User: How does a small helical protein grip a surface where acidic side chains lie among exposed aromatic and aliphatic ones? That is the problem at this site on a DUF7684 family protein from Undibacterium.

The target sequence is: MKMTVRYLCINPNADLPKLAPSPPFKVIVLADHAVTPEWQDKVSNHLVDAGCLYMMAWGVDCSAWDDALDWANIMKFIGEEIPEDKFLITTWHDDETVDEVLYFCKFIAKHPTVDLNSVLIFHISQQDVSEDLLARYETLSSEAG

The starting minibinder, 63 residues long, is: RSEEARQKFRKLKKAFKEALEEVDRERPAKAPSLSEEEQKEYEEAEKQIFQLMRNLVRIFVKQ

Predicted starting complex, target first:
Amino acid sequence: MKMTVRYLCINPNADLPKLAPSPPFKVIVLADHAVTPEWQDKVSNHLVDAGCLYMMAWGVDCSAWDDALDWANIMKFIGEEIPEDKFLITTWHDDETVDEVLYFCKFIAKHPTVDLNSVLIFHISQQDVSEDLLARYETLSSEAG
Amino acid sequence: RSEEARQKFRKLKKAFKEALEEVDRERPAKAPSLSEEEQKEYEEAEKQIFQLMRNLVRIFVKQ
Repeated sequence: MKMTVRYLCINPNADLPKLAPSPPFKVIVLADHAVTPEWQDKVSNHLVDAGCLYMMAWGVDCSAWDDALDWANIMKFIGEEIPEDKFLITTWHDDETVDEVLYFCKFIAKHPTVDLNSVLIFHISQQDVSEDLLARYETLSSEAG
Repeated sequence: RSEEARQKFRKLKKAFKEALEEVDRERPAKAPSLSEEEQKEYEEAEKQIFQLMRNLVRIFVKQ
């Protein structure tokens, strides 16, 4: 199966580009900077509405990112049980390197009822490092452990 | 939702992540010679971890 990996660099609290609804995907939120709670919620709703079913948070306030994405998913189903194929899995990765989070995304982050063949690296940063991160992701191997 | 309940929920979610990492460390790709039955056991463990997390979210939402 062909995996697609995309990278988006967004300044903290900046206007968000449109993310067209797409097949379900997984996202790595790499937060180099703190953001306002309001913007964090806006991003979280944006990602869930676009089809995110697995989110791995790294960086500044990563556990708050985890809460925000969980809440965005729960709020879409107020008063109802979340269907298995719409259940958003979230993790946060404190005390880990970016490469360890990339590994988790590539080899561990699987949704039990939905095939997730697309990855978005959502990088909250003032510096675009697309070429570096995409190359690092592509060269990761489970055999290196 | 109380802050205490949120903290307990976060602890359980962290345990979920650690369980997935442990299953990965013991997977056939890193442990050659696994039987078909052992492979199914790892897959079943992953499925049970997911169902536990789904049940915990359900309980948290009902509070």

Model: It has to accommodate charge and oily surface side by side. The binder's first helix runs past target D66, D67 and D70, along the strand carrying W92, and on to F104 and Y103. Its second helix lies over target I74, F87 and I89, near the acidic E81 and E84. All structures and binding effects here are predicted by computation, not measured in a laboratory.

User: What happens when the binder takes K13G and K14M together?

Model: Predicted affinity falls. Binder K13 forms salt bridges with target D66 and D70, hydrogen-bonds to T90 and rests on W92. Binder K14 pairs with target D94 and touches W92, including its backbone. The mutant cannot be placed reliably on the target. Losing positive charge is a plausible cause, and glycine also destabilizes helices, but neither mutation is tested alone. The starting design remains the running best.

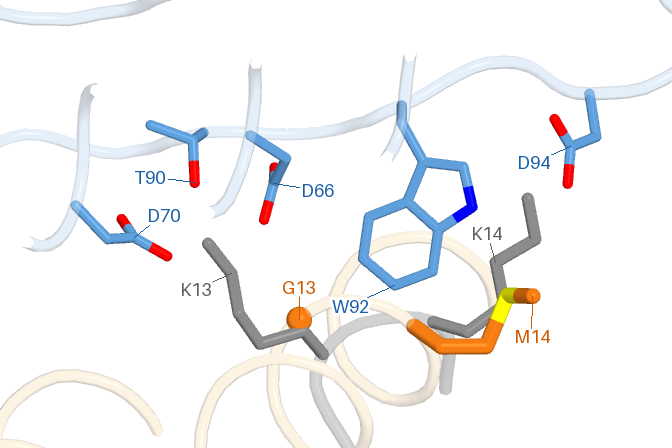
K13G and K14M near target D66, D70, T90, W92 and D94, with old side chains gray, new ones orange and target residues blue. Here and below, any dashes link polar atoms that lie close in one sampled model; some don't hold up in repeat predictions, and the text doesn't count them.

User: What about F50A, in the second helix?

Model: This mutant underperforms in silico and is dropped. Binder F50 nestles among target E84, F87, I89, H111 and P112. With alanine, no dependable binding arrangement emerges, probably because a methyl group leaves most of the ring's space empty.

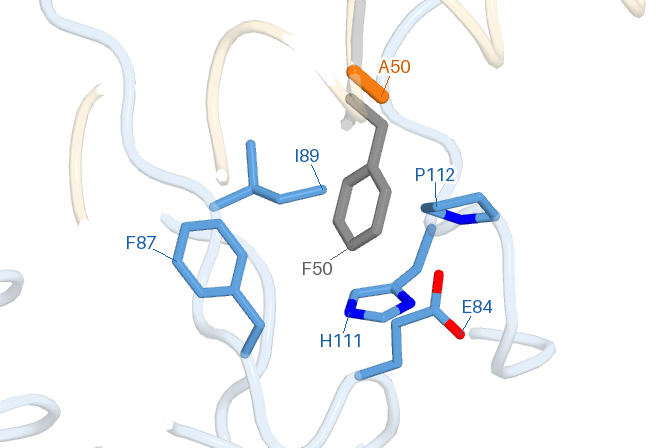
F50A laid onto the earlier pose, with target E84, F87, I89, H111 and P112.

User: And E21I, in the first helix?

Model: It is predicted to strengthen binding. Binder E21 lies against target F104 with its negative charge close to target E96. Isoleucine keeps the F104 contact, so the likely benefit is less repulsion and a better match to the ring. Elsewhere, binder K17 takes over from K14 in hydrogen-bonding to the target W92 backbone, and binder F60 meets target W71. The E21I mutant becomes the running best.

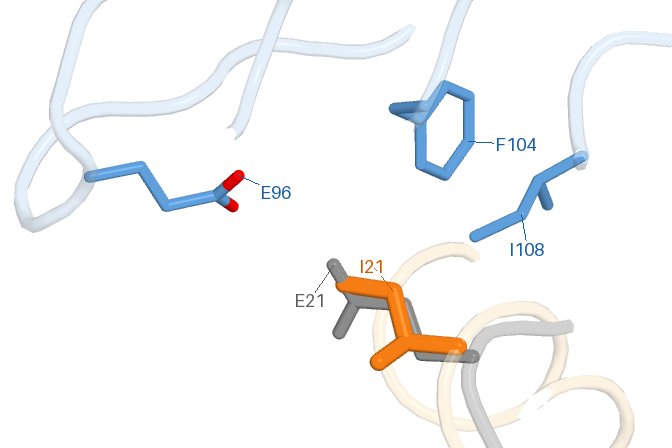
E21I beside target E96, F104 and I108.

User: How does F16Y fare on that background?

Model: It is predicted to bind worse, so phenylalanine stays. Binder F16 touches target I89 in the starting design but has no stable target contact in the running best. Tyrosine only grazes target Y54 and I89. Its hydroxyl may be awkward to bury, though the contacts give no clear explanation.

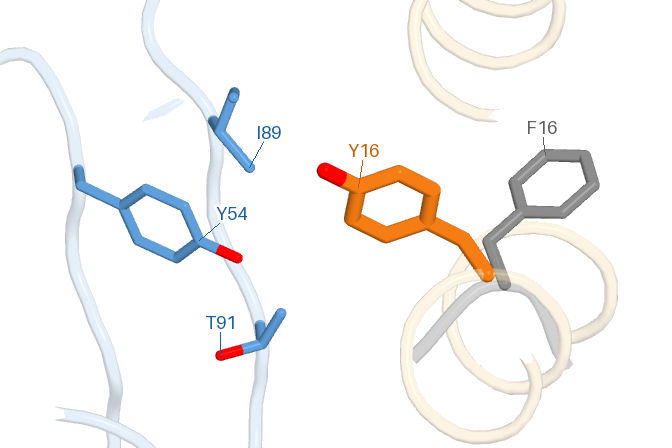
F16Y near target Y54, I89 and T91.

User: What does R54W do?

Model: Predicted affinity drops, and the mutation is discarded. Binder R54 forms salt bridges with target E81 and E84, hydrogen-bonds to the I82 backbone and lies against F87. Tryptophan packs against target E84, F87 and P112 but loses those polar links, while binder F50 comes away from target E84, F87 and I89. New salt bridges elsewhere apparently fail to compensate.

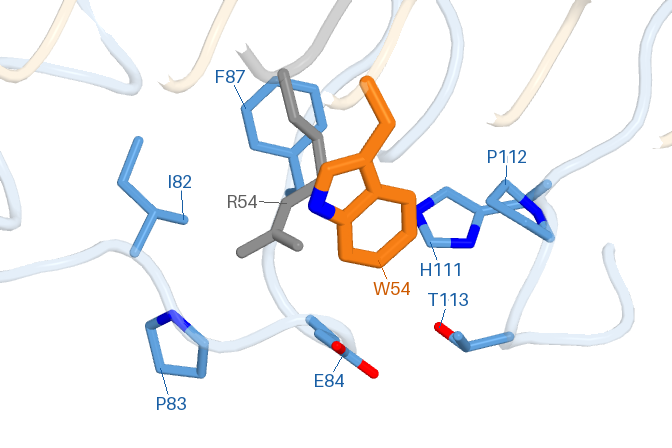
R54W among target I82, E84, F87 and P112.

User: And tryptophan at another position, F60W?

Model: Predicted affinity is essentially unchanged. Binder F60 leans on target W71, and the larger ring reaches target I74 as well. The added contact brings no evident benefit, so the running best keeps phenylalanine.

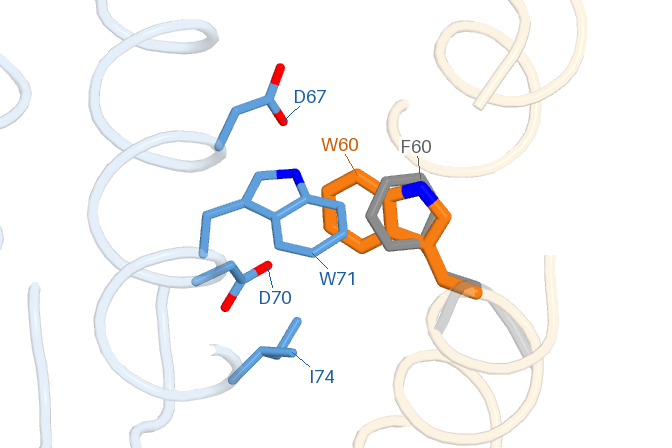
F60W beside target W71 and I74.

User: What comes of pairing I21L with R54A?

Model: The pair is predicted to weaken binding and is left behind. Binder L21 touches target F104 just as isoleucine does. Binder A54 retains only the target F87 contact, giving up the links to E81, E84 and the I82 backbone, and binder F50 shifts its packing. Arginine's loss is the likelier cause, in keeping with R54W, but leucine's share cannot be separated.

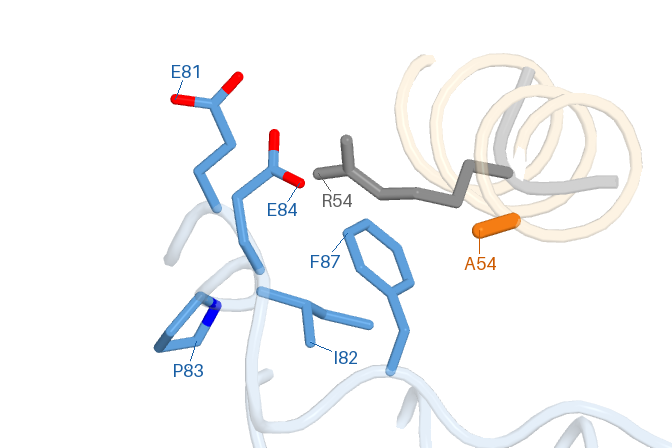
R54A near target E81, I82, E84 and F87.

User: How about K17R with F50W?

Model: Predicted affinity falls sharply. Binder K17 lies along target T91, H93 and F104, bonds to the W92 backbone and pairs with E96, while binder F50 occupies its niche by target F87 and P112. The mutant has no trustworthy pose. Each mutation preserves chemical character but adds bulk, so either could crowd a close fit. Neither is kept.

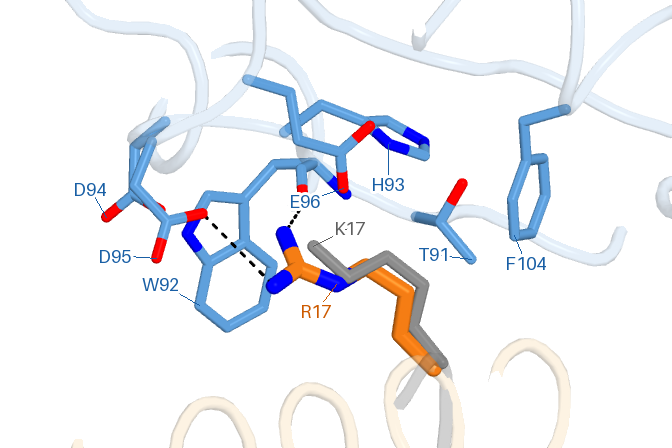
K17R with target T91, W92, H93, E96 and F104.

User: What does K17Y do by itself?

Model: It underperforms badly in silico, and the running best stands. Lysine's contacts along target T91 to H93 and with E96 give way to no reliable placement at all. Tyrosine cannot supply the salt bridge, and its rigid ring may fit poorly where a slender chain lies.

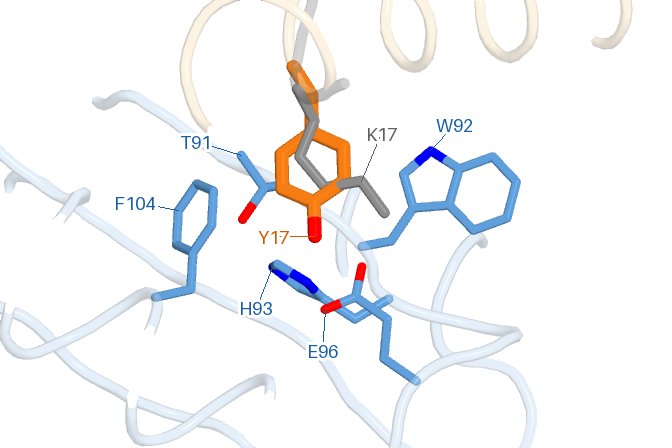
K17Y laid onto the earlier pose, with target T91, W92, H93, E96 and F104.

User: And a small side chain there, K17A?

Model: This mutant is predicted to bind worse and is set aside. Alanine loses lysine's contacts and merely brushes target T90. The binder shifts, breaking the link from its K14 to target D94 and from its D24 to target Y103. Since a small replacement also loses ground, lysine's reach and charge probably help hold the helix in position.

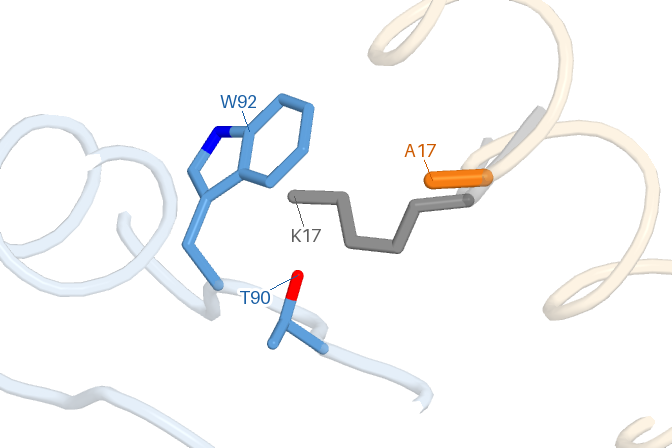
K17A near target T90 and W92, with the old binder laid onto the new pose.

User: What is the effect of K14R with D24H?

Model: Together they outperform the running best in silico. Binder R14 keeps lysine's contacts with target W92 and D94, adding a salt bridge to D95 and a hydrogen bond to the W92 backbone. Binder H24 preserves aspartate's hydrogen bond to target Y103 and its I108 contact, and now packs against Y103 and F107. Arginine's broad charged group suits an acidic loop and histidine's ring suits aromatic neighbors, so either or both may contribute. Both join E21I in the new running best.

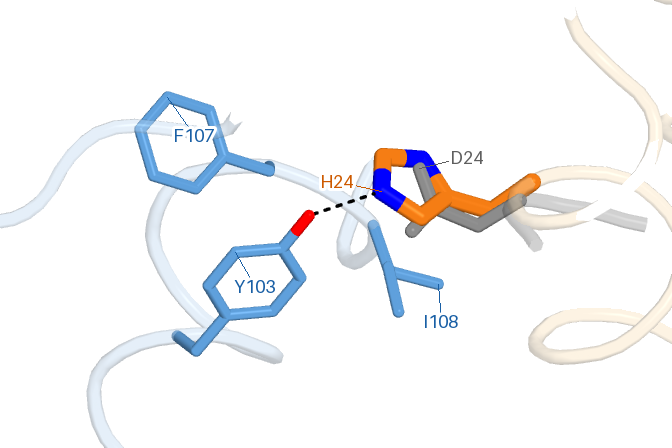
D24H beside target Y103, F107 and I108.

User: What follows from R14L with K17S?

Model: Predicted affinity falls steeply, so the pair is rejected. Binder R14 and K17 engage the target W92 backbone and the acidic D94, D95 and E96. Leucine and serine offer those acids no countercharge, and the complex cannot be modelled with confidence. That fits the other position 17 results without establishing the separate cost of R14L.

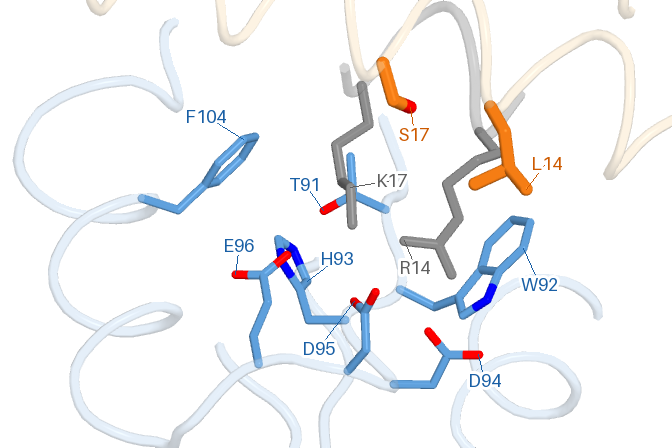
K17S and R14L laid onto the earlier pose, with target W92, D94, D95 and E96.

User: What about P28N, toward the end of the first helix?

Model: Predicted affinity rises. Binder P28 makes no lasting target contact, whereas asparagine hydrogen-bonds to the backbone of target S142. That bond may explain the gain, although removing proline could also relax the helix end. P28N is carried into the running best.

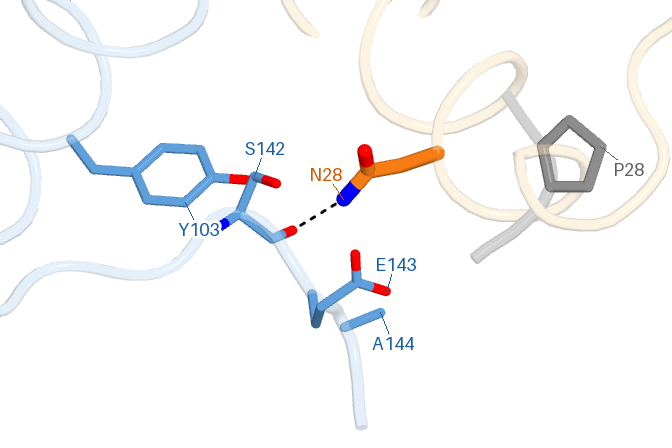
P28N near target Y103, S142, E143 and A144, with the old binder laid onto the new pose.

User: How does K47Y compare?

Model: It performs about equally in silico. Binder K47 just skims target P112, while tyrosine rests against target E84 and hydrogen-bonds to it. An exposed hydrogen bond competes with water, which may be why it adds so little. The running best retains lysine.

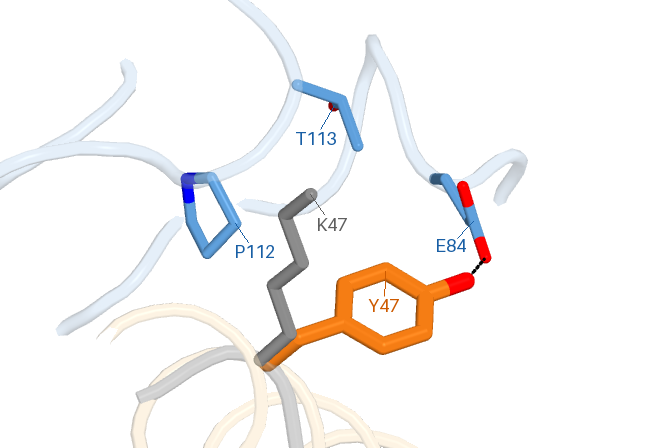
K47Y near target E84, P112 and T113.

User: What happens with F16Y and E26Q together?

Model: They are predicted to weaken binding greatly, and neither is adopted. Neither binder position holds a consistent target contact before or after, and binder K17 loses its packing against target H93. That hardly explains so large a decline. An effect within the binder's own fold is possible.

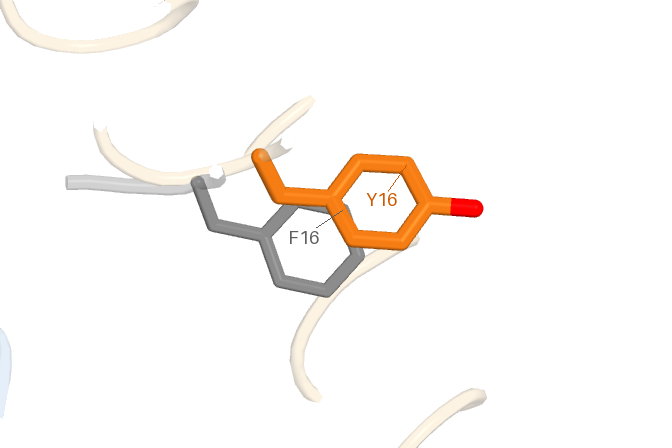
F16Y with the old binder laid onto the new pose and no target residue close enough to draw.

User: And F16Y with Q63N?

Model: This mutant is predicted to bind much worse and is not kept. Both binder positions again lack persistent target contact, with or without mutation, yet the binder moves. Its R10 loses the salt bridge to target D67 and the W92 contact, and its K13 separates from target D66. F16Y is a suspect because it also underperforms alone, but Q63N may contribute.

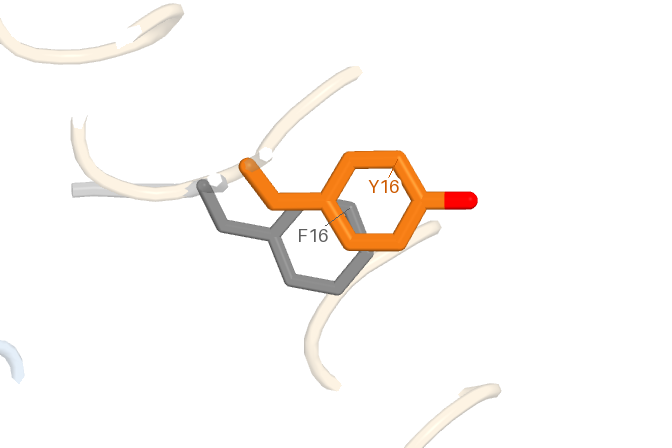
F16Y with the old binder laid onto the new pose, without any target residue in drawing range.

User: What does R58K do?

Model: Predicted affinity falls a long way, and arginine stays. Binder R58 forms a salt bridge with target E81, which lysine preserves. The pose nevertheless shifts: binder R10 leaves target W92, and binder K13 loses target D66 and the T90 backbone. Lysine's shorter reach might favor a different seating, but the local contacts do not account for the size of the loss.

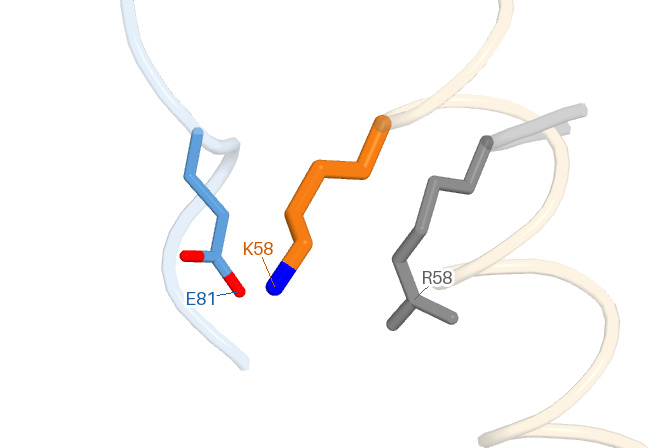
R58K beside target E81.

User: Which design comes out best overall?

Model: The one carrying K14R, E21I, D24H and P28N. It is predicted to bind far better than the starting design, and its interface is modelled with confidence.

Its sequence is: RSEEARQKFRKLKRAFKEALIEVHRERNAKAPSLSEEEQKEYEEAEKQIFQLMRNLVRIFVKQ

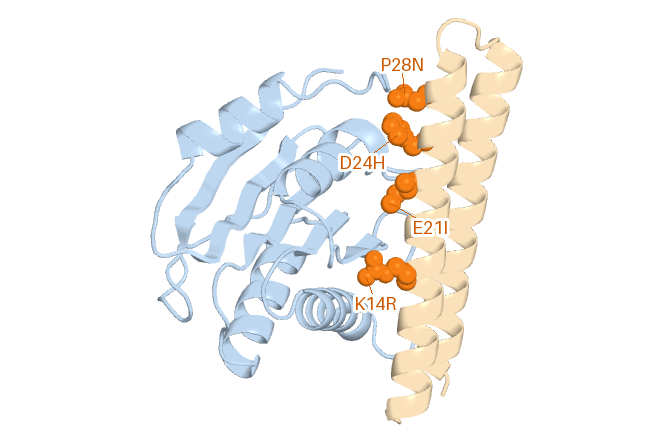
The whole final complex, with the target pale blue, the binder pale orange and side chains that differ from the start as orange spheres.

User: So what does this target want from a binder?

Model: The predictions favor positive side chains facing its acids, with fitted packing between them. On the binder's first helix, R10 and K13 meet target D67, D66 and D70, R14 meets D94, and K17 reaches E96 while bonding to the W92 backbone. Further along, they favor a hydrophobic residue at binder position 21 against target F104, and asparagine at 28 for the target S142 backbone. Histidine at binder 24 suits target Y103 and F107, though its benefit appears only jointly with K14R.

On the second helix, they favor phenylalanine at binder 50 against target F87, I89 and P112, arginine at 54 for target E81 and E84, and arginine at 58 for E81. Binder M53, V57 and V61 cover the oily surface around target F87 and I74, but are never varied.

The predictions argue against an acid at binder 21, replacing K17 or R54, shrinking F50 and placing tyrosine at 16. Extra contacts from binder positions 47 and 60 bring no clear predicted gain, and even a swap that preserves charge, such as R58K, can unsettle the modelled interface.